The TipAS antibiotic-recognition domain-containing protein from Actinomycetota presents a largely helical site crowded with charge. Carboxylates lie among arginines, with only scattered hydrophobic side chains, so an antibody Fv must find surface to pack against without stranding charged groups away from water. Every structure and outcome described here comes from computation, and none from experiment.

Target sequence: MKDSEVFEGADDVQQEKWERDLIEKYPESASHVAESKQRMSGWSKEDVVLIQKELAEIDARLVELIDAGVEPEDSRTQDVIADHFRWVSQFWSPNAEAYVALGDMYNESPDFLERFNGIHPKLAPFQRDAMAHYALNALINE

Starting Fv: VH: QVQLQQSRAELARPGASVKMSCKASGYTFTGSHLQWVKQRPGQALEWIGYILPRSGGSKNNQKFKDKATLTADKSSSTAYMQLSSLTSDDSAVYYCARATVNRAYWGQGTTLTVSS VL: DIVLTQSPAILSVTPGDSVSLSCRASQSVGNNLHWYQQRSHESPRLLITYASRLASGIPSRFSGNGSGTDFTLNINSVETEDFGMYFCQQSYNITYTFGGGTKLEIK

Backbone model:
Amino acid sequence: MKDSEVFEGADDVQQEKWERDLIEKYPESASHVAESKQRMSGWSKEDVVLIQKELAEIDARLVELIDAGVEPEDSRTQDVIADHFRWVSQFWSPNAEAYVALGDMYNESPDFLERFNGIHPKLAPFQRDAMAHYALNALINE
Amino acid sequence: QVQLQQSRAELARPGASVKMSCKASGYTFTGSHLQWVKQRPGQALEWIGYILPRSGGSKNNQKFKDKATLTADKSSSTAYMQLSSLTSDDSAVYYCARATVNRAYWGQGTTLTVSS
Amino acid sequence: DIVLTQSPAILSVTPGDSVSLSCRASQSVGNNLHWYQQRSHESPRLLITYASRLASGIPSRFSGNGSGTDFTLNINSVETEDFGMYFCQQSYNITYTFGGGTKLEIK
């Protein structure tokens, strides 16, 4: 599960270094990292495996859409992003602005980019655009 | 349009097992978790667990760890829940459910009656 | 596990009244709190997601507010179709839980 460093998930010393580097570059992430650690403190090893499987399934669904030429704004893509938002929400509670920022961070952080590019070369920008659309249309209320 | 169609009512004896189904249509079945919920007559909803239909991974409420087994068949877009070692406490309506963007889809429920 | 306590257990009202239903969590759940309606002999129906977001197709007379441990579902000018059970649900941790419910009944 190497770079399955789920933004909030993971294990061991590599995760601590990643968190430190992330907070140094994005100080607002400190509270999200802290909340994630608190929520995960009660998780079993089986829980971690399941959470990682959920993310892997989301990744696979997005790759299938990309390969089929489906756009980030398509309702099929947006259904997957709704599942991704729920997945993130297990770790911390994003608002619309934070969810957009997370998608931007996937494309700006070298560690995130390495993970996404290892899955599919178009995934990071596709998911960022899909997350931005979701935030605008599903998370922002009147 | 998303639909979750559940199997018919079941009548079972104590100690038996039953397997009920939840057939999905109108969306891509895989990738998204599918939940199961119990409701005894006149009582609150009780979360049983969920399954990831693509991988078969599942998480159960500890109360149902040895009671409920969750599986899925991707080729038929159908999720299953098997209840074992039935007792009268297992008599209830059982729902399958899925959430998407600002929506939730619930099956119509399967009534299980456990009688001697 | 996170316990959700709903109050009151029964709320008797006349159509046209405005009401508030309470859900209290045993620990903070952030905004990971959802509200469901269940009419007699029907499956649950999502009303509010993430504390305050109105679900698709739900009338604007429904609203939700709160965060952390204290949440409220508001129904402005109750209609006859609104009578039934209301449940809150948390999705904060991997093990979800429901509240005990509030029955909204005609006075």

Binder residues carry the prefix HC (heavy chain) or LC (light chain), and unprefixed residues belong to the target. Numbering is sequential along each chain and follows no antibody scheme. Each variant is built from and compared with the reference, the best design so far.

The first variant makes the edit LC I94→V in CDR-L3, where the isoleucine rests against W43, D47 and I51. It ranks lower, and the starting design remains the reference. The calculation cannot place the variant reliably, so contacts do not explain the cost of removing this methyl group.

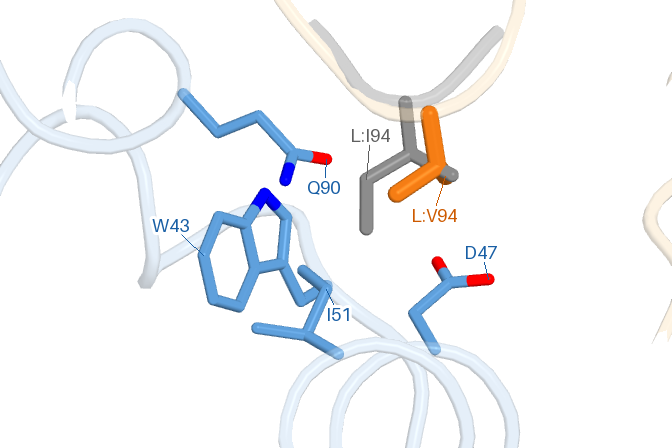
LC I94→V near W43, D47, I51 and Q90, with the old side chain in gray, the new one in orange and target residues in blue. Dashes in these pictures mark polar contacts in a single prediction; the discussion ignores those that don't recur across predictions.

HC S32→R, HC R54→G and LC Y50→T come together. HC S32 hydrogen-bonds to D83, HC R54 lies against E57 and pairs with E64, and LC Y50 touches S89. The set is strongly disfavored by the calculation and is dropped. No dependable pose emerges, and the loss cannot be assigned to one edit.

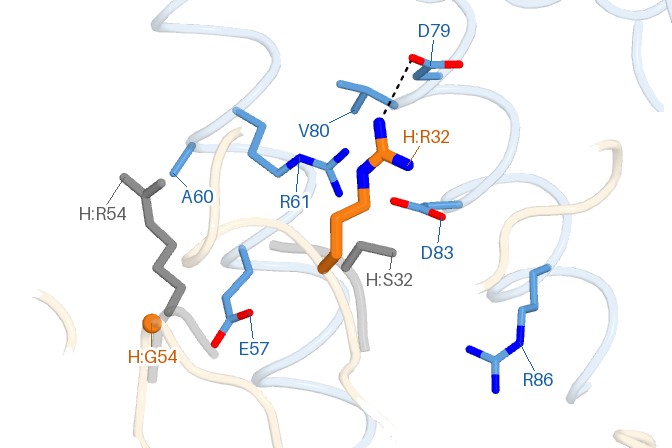
HC S32→R and HC R54→G, with E57, R61, D79, D83 and R86.

In CDR-L3, LC S91→D and LC Y92→G are combined with LC I94→V. The serine has no stable contact, the tyrosine leans on R39, and the isoleucine meets W43, D47 and I51. This variant ranks higher and becomes the reference. LC D91 forms a salt bridge with R86, LC G92 only grazes the target, and LC V94 keeps W43, while LC N32 gains a hydrogen bond to S89. Since the valine edit alone ranks lower, the benefit probably depends on its companions, perhaps through the new charge pair.

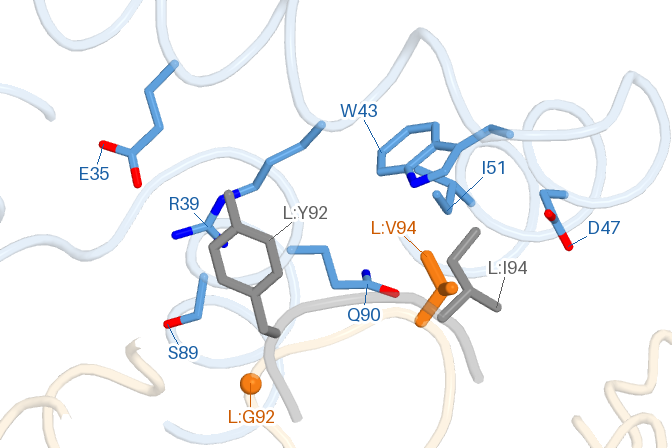
LC I94→V and LC Y92→G, with R39, W43, D47, I51 and S89.

The next variant carries HC G31→Y, HC R54→Y, HC S58→D and LC R53→K. HC G31 makes a backbone hydrogen bond to R61, HC R54 contacts E57 and E64, and HC S58 skims L50. LC R53 touches A138 and bonds to the backbone of N137. The calculation strongly favors the combination, and all four edits are carried forward. In a shifted pose, HC Y31 retains the backbone bond, packs against R61, L65, R76 and V80, and hydrogen-bonds to E64. HC Y54 covers A60 and R61, whereas the other two new residues hardly reach the target. The tyrosines plausibly contribute by covering nonpolar surface, including arginine stems, although neither is isolated here.

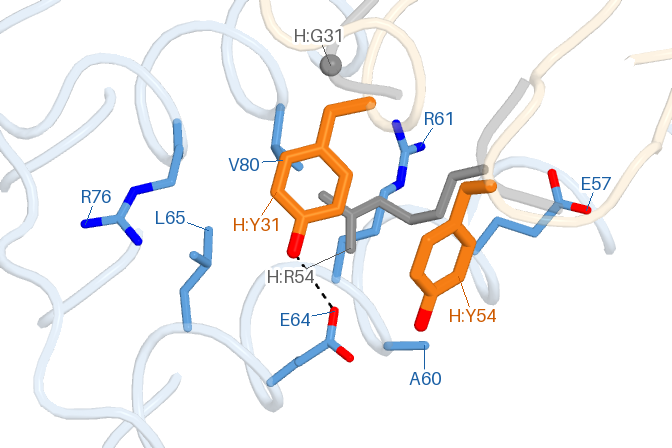
HC G31→Y and HC R54→Y, with A60, R61, E64, L65, R76 and V80 and the old binder laid onto the new pose.

HC Y31→H and HC Y54→H replace those two rings around R61. They accompany HC K59→Q, at a lysine that touches L50, pairs with E54, bonds to Q90 and sits near the like-charged R86. The variant ranks far lower and is discarded. HC H31 holds only R61, HC H54 contacts R61 and bonds to E64, and HC Q59 keeps only L50. Reduced packing and the missing salt bridge may both matter.

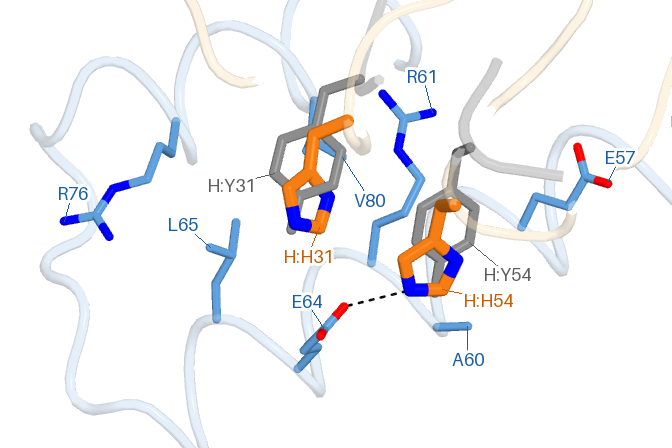
HC Y31→H and HC Y54→H, with A60, R61, E64, L65, R76 and V80.

Another set comprises HC Y31→Q, HC G57→L and HC K59→Y. The tyrosine occupies the patch around L65 and V80, the glycine brushes K53 and E57, and the lysine pairs with E54. The ranking is essentially unchanged, so the reference stands. HC Q31 bonds to R61 and still reaches V80, HC L57 lies across L50, K53 and E54, and HC Y59 touches L50 and bonds to D47. New CDR-H2 contacts may offset those given up.

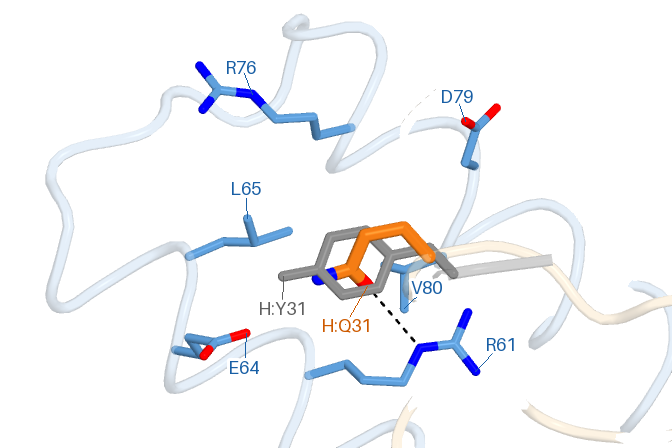
HC Y31→Q, with R61, E64, L65, R76 and V80.

The CDR-H3 edits HC R98→N and HC V101→P are joined by LC S56→I. The arginine forms a salt bridge with D79, the valine sits against F85, A138 and L139, and the serine lies just within reach of E142. Together they are expected to hurt greatly, and none is kept. HC N98 and LC I56 find no lasting partner, and HC P101 contacts Y134 instead. Losing both a charge pair and hydrophobic packing is a likely cause, but the shares cannot be separated.

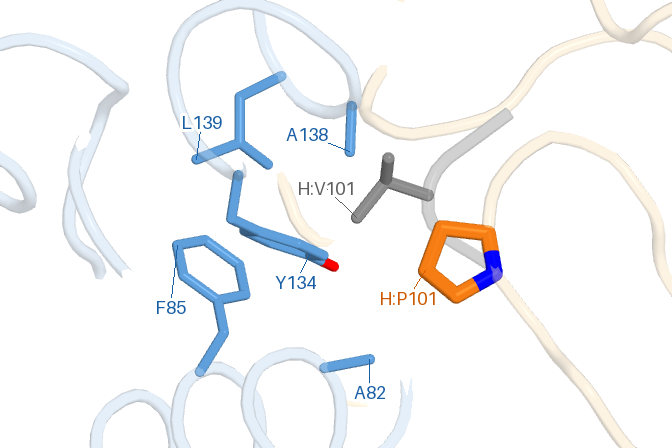
HC V101→P, with F85, Y134, A138 and L139.

LC V94→Q alters a valine that now contacts W43, I51 and Q90. This single edit is strongly disfavored and is not retained. The glutamine bonds to Q90 and touches L50 but leaves W43 and I51, which suggests that a polar contact is a poor substitute for that hydrophobic fit.

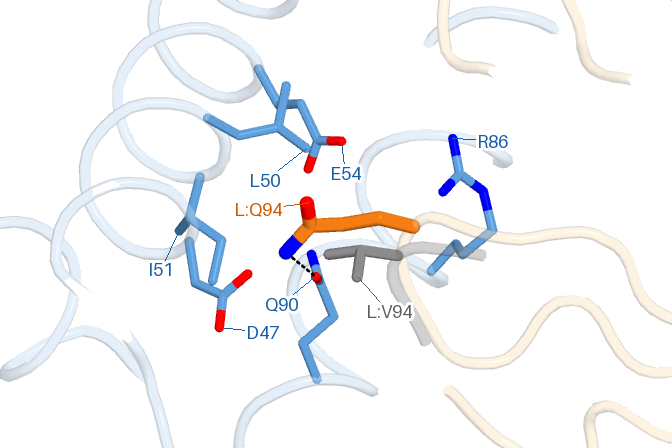
LC V94→Q, with D47, L50, I51 and Q90 and the old binder superposed on the new pose.

HC Y31→P exchanges the CDR-H1 ring that engages R61, E64, L65, R76 and V80. It ranks lower, leaving the reference in place. The pose moves and the proline makes no persistent contact, not even the backbone bond to R61. Loss of this cluster probably explains the result, and proline may also constrain the loop.

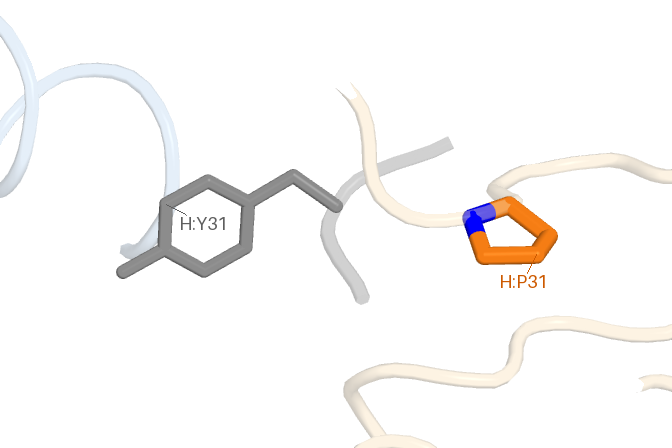
HC Y31→P, with the old binder laid onto the new pose and no target residue close enough to draw.

In CDR-H2, HC L52→M changes a leucine lying against E57 and R61. The edit is favored by the calculation and enters the reference. Methionine runs along K53, E54 and E57, while HC H33 trades a hydrogen bond to D83 for bonds to E57 and R61 and contact with E54. The flexible, unbranched chain may follow the helix better and let the histidine settle differently.

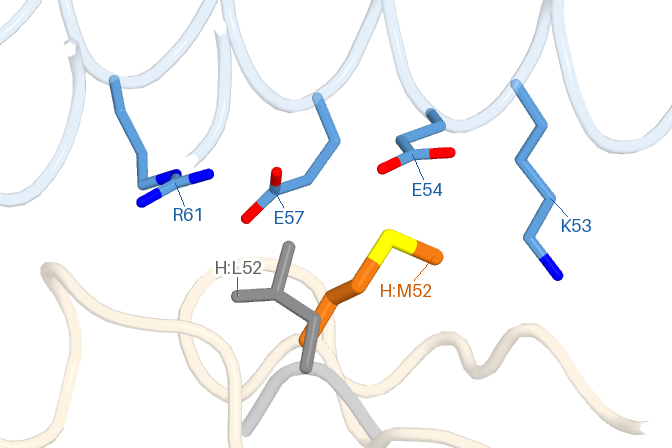
HC L52→M, with K53, E54, E57 and R61.

HC Y31→D, HC M52→F, HC D58→Y and LC K53→F are then applied together. The tyrosine fills the patch by R61, and the methionine spans K53, E54 and E57. The aspartate and lysine make only glancing contacts, near L50 and L139 respectively. The variant ranks far lower and is set aside. It has no trustworthy pose, so any reason is conjecture, though a carboxylate could hardly reproduce the packing of HC Y31.

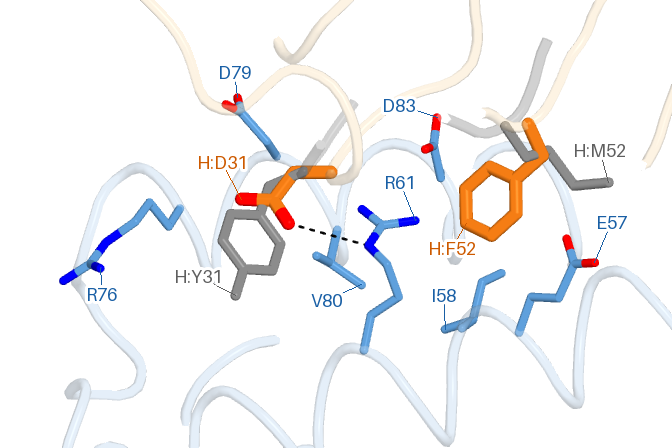
HC Y31→D and HC M52→F, with E57, R61, R76, D79, V80 and D83.

HC S55→G removes a CDR-H2 side chain in marginal contact with E57. It is expected to hurt, and the serine stays. Glycine touches E57 just as lightly, so local contacts offer no explanation; added loop flexibility is one possibility.

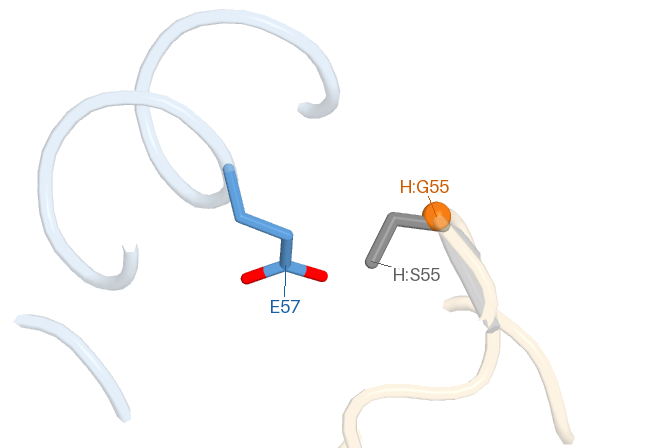
HC S55→G, with E57.

HC Y31→L substitutes an aliphatic group for the ring that packs on R61, L65, R76 and V80 and bonds to E64. The calculation disfavors it, and tyrosine is retained. Leucine preserves the backbone bond and reaches L65, R76 and V80, but loses the R61 packing and the E64 bond. Hydrophobic bulk appears to supply only part of what tyrosine offers.

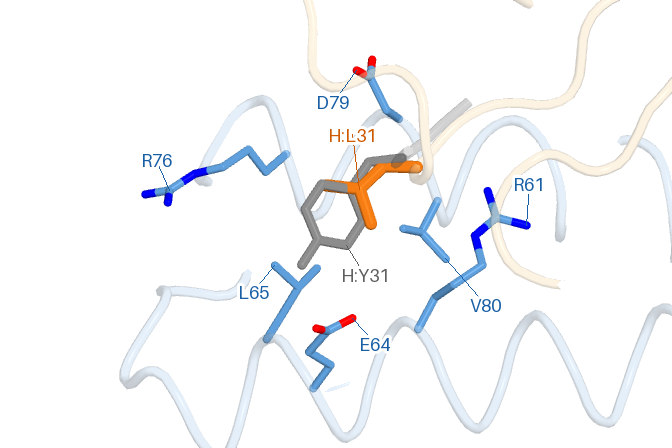
HC Y31→L, with R61, E64, L65, R76 and V80.

HC M52→Y places a ring where methionine follows K53, E54 and E57. The variant ranks far lower and is not adopted. The tyrosine contacts E57 and R61 and hydrogen-bonds to R61 and D83, but HC Y31 loses its bond to E64, and HC H33 its hold on E54 and its bond to E57. The bulkier residue seems to gain its bonds at its neighbors' expense.

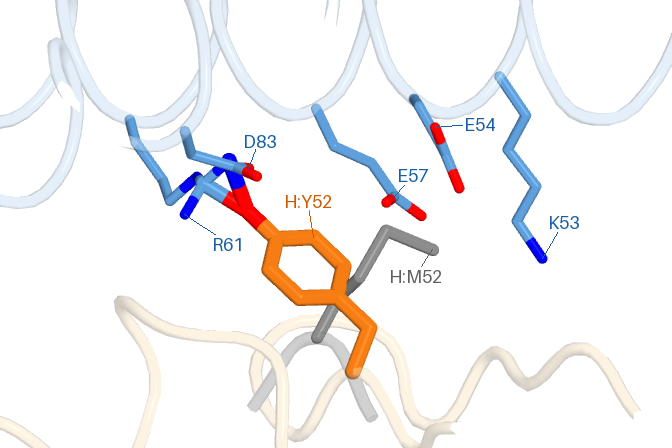
HC M52→Y, with K53, E54, E57, R61 and D83.

HC T30→H, HC Y31→L and LC N93→V are tried as a group. The threonine grazes R61, the tyrosine holds its patch around R61 and L65, and the asparagine hydrogen-bonds to W43. The group is disfavored, and the reference is unchanged. HC H30 picks up E64, but HC L31 contacts only R61, and LC V93 gives up W43 for a faint touch on R39. The new bond apparently fails to repay these losses.

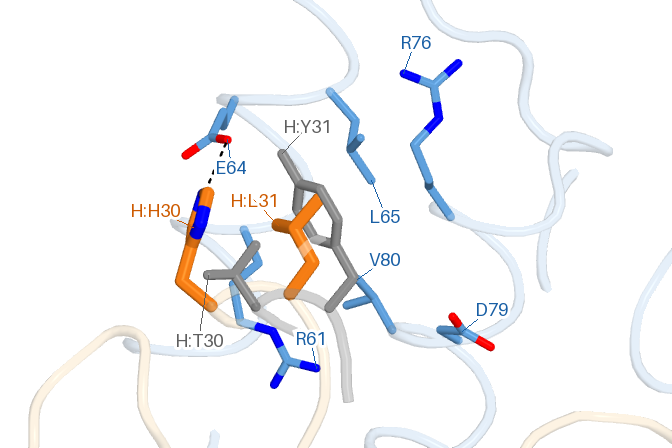
HC Y31→L and HC T30→H, with R61, E64, L65, R76 and V80.

The best design overall is the reference established by HC L52→M. It also carries HC G31→Y, HC R54→Y, HC S58→D, LC R53→K, LC S91→D, LC Y92→G and LC I94→V. It ranks far higher than the start, and its interface is predicted with confidence.

Final Fv: VH: QVQLQQSRAELARPGASVKMSCKASGYTFTYSHLQWVKQRPGQALEWIGYIMPYSGGDKNNQKFKDKATLTADKSSSTAYMQLSSLTSDDSAVYYCARATVNRAYWGQGTTLTVSS VL: DIVLTQSPAILSVTPGDSVSLSCRASQSVGNNLHWYQQRSHESPRLLITYASKLASGIPSRFSGNGSGTDFTLNINSVETEDFGMYFCQQDGNVTYTFGGGTKLEIK

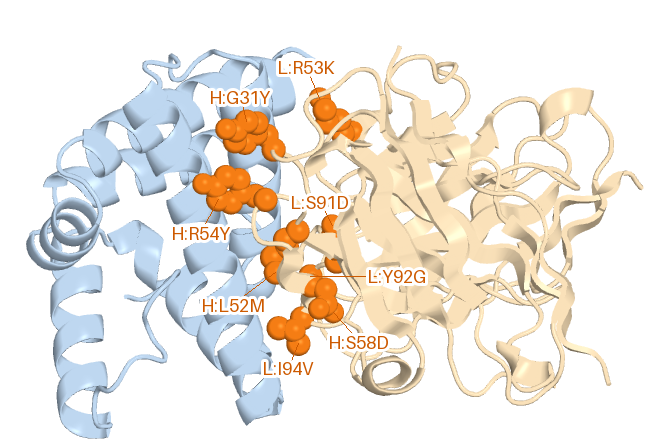
The final complex, with the target in pale blue, the binder in pale orange and side chains that differ from the start as orange spheres.

Against this target, the predictions favor side chains that cover the nonpolar parts of charged helices while leaving their polar tips with partners. Single edits give the clearest evidence. At HC position 31, tyrosine packs among R61, L65, R76 and V80 and bonds to E64, outranking leucine and proline. At HC position 52, flexible methionine along K53, E54 and E57 is preferred to leucine and especially to tyrosine. At LC position 94, a branched hydrophobic residue suits W43 and I51, although the preferred size may depend on the surrounding loop.

Combined edits and modelled contacts lend weaker support to an aromatic HC Y54 over A60 and R61, a hydrophobic HC V101 by Y134 and L139, and cations at HC K59 and HC R98 facing E54 and D79. LC D91 and LC G92 are favored only as part of a set, and the salt bridge to R86 is not among the final contacts. The predictions argue against shrinking HC Y31 on its own, a bulky ring at HC position 52, glutamine at LC position 94 and glycine at HC position 55. An added hydrogen bond is not expected to help when it displaces established packing.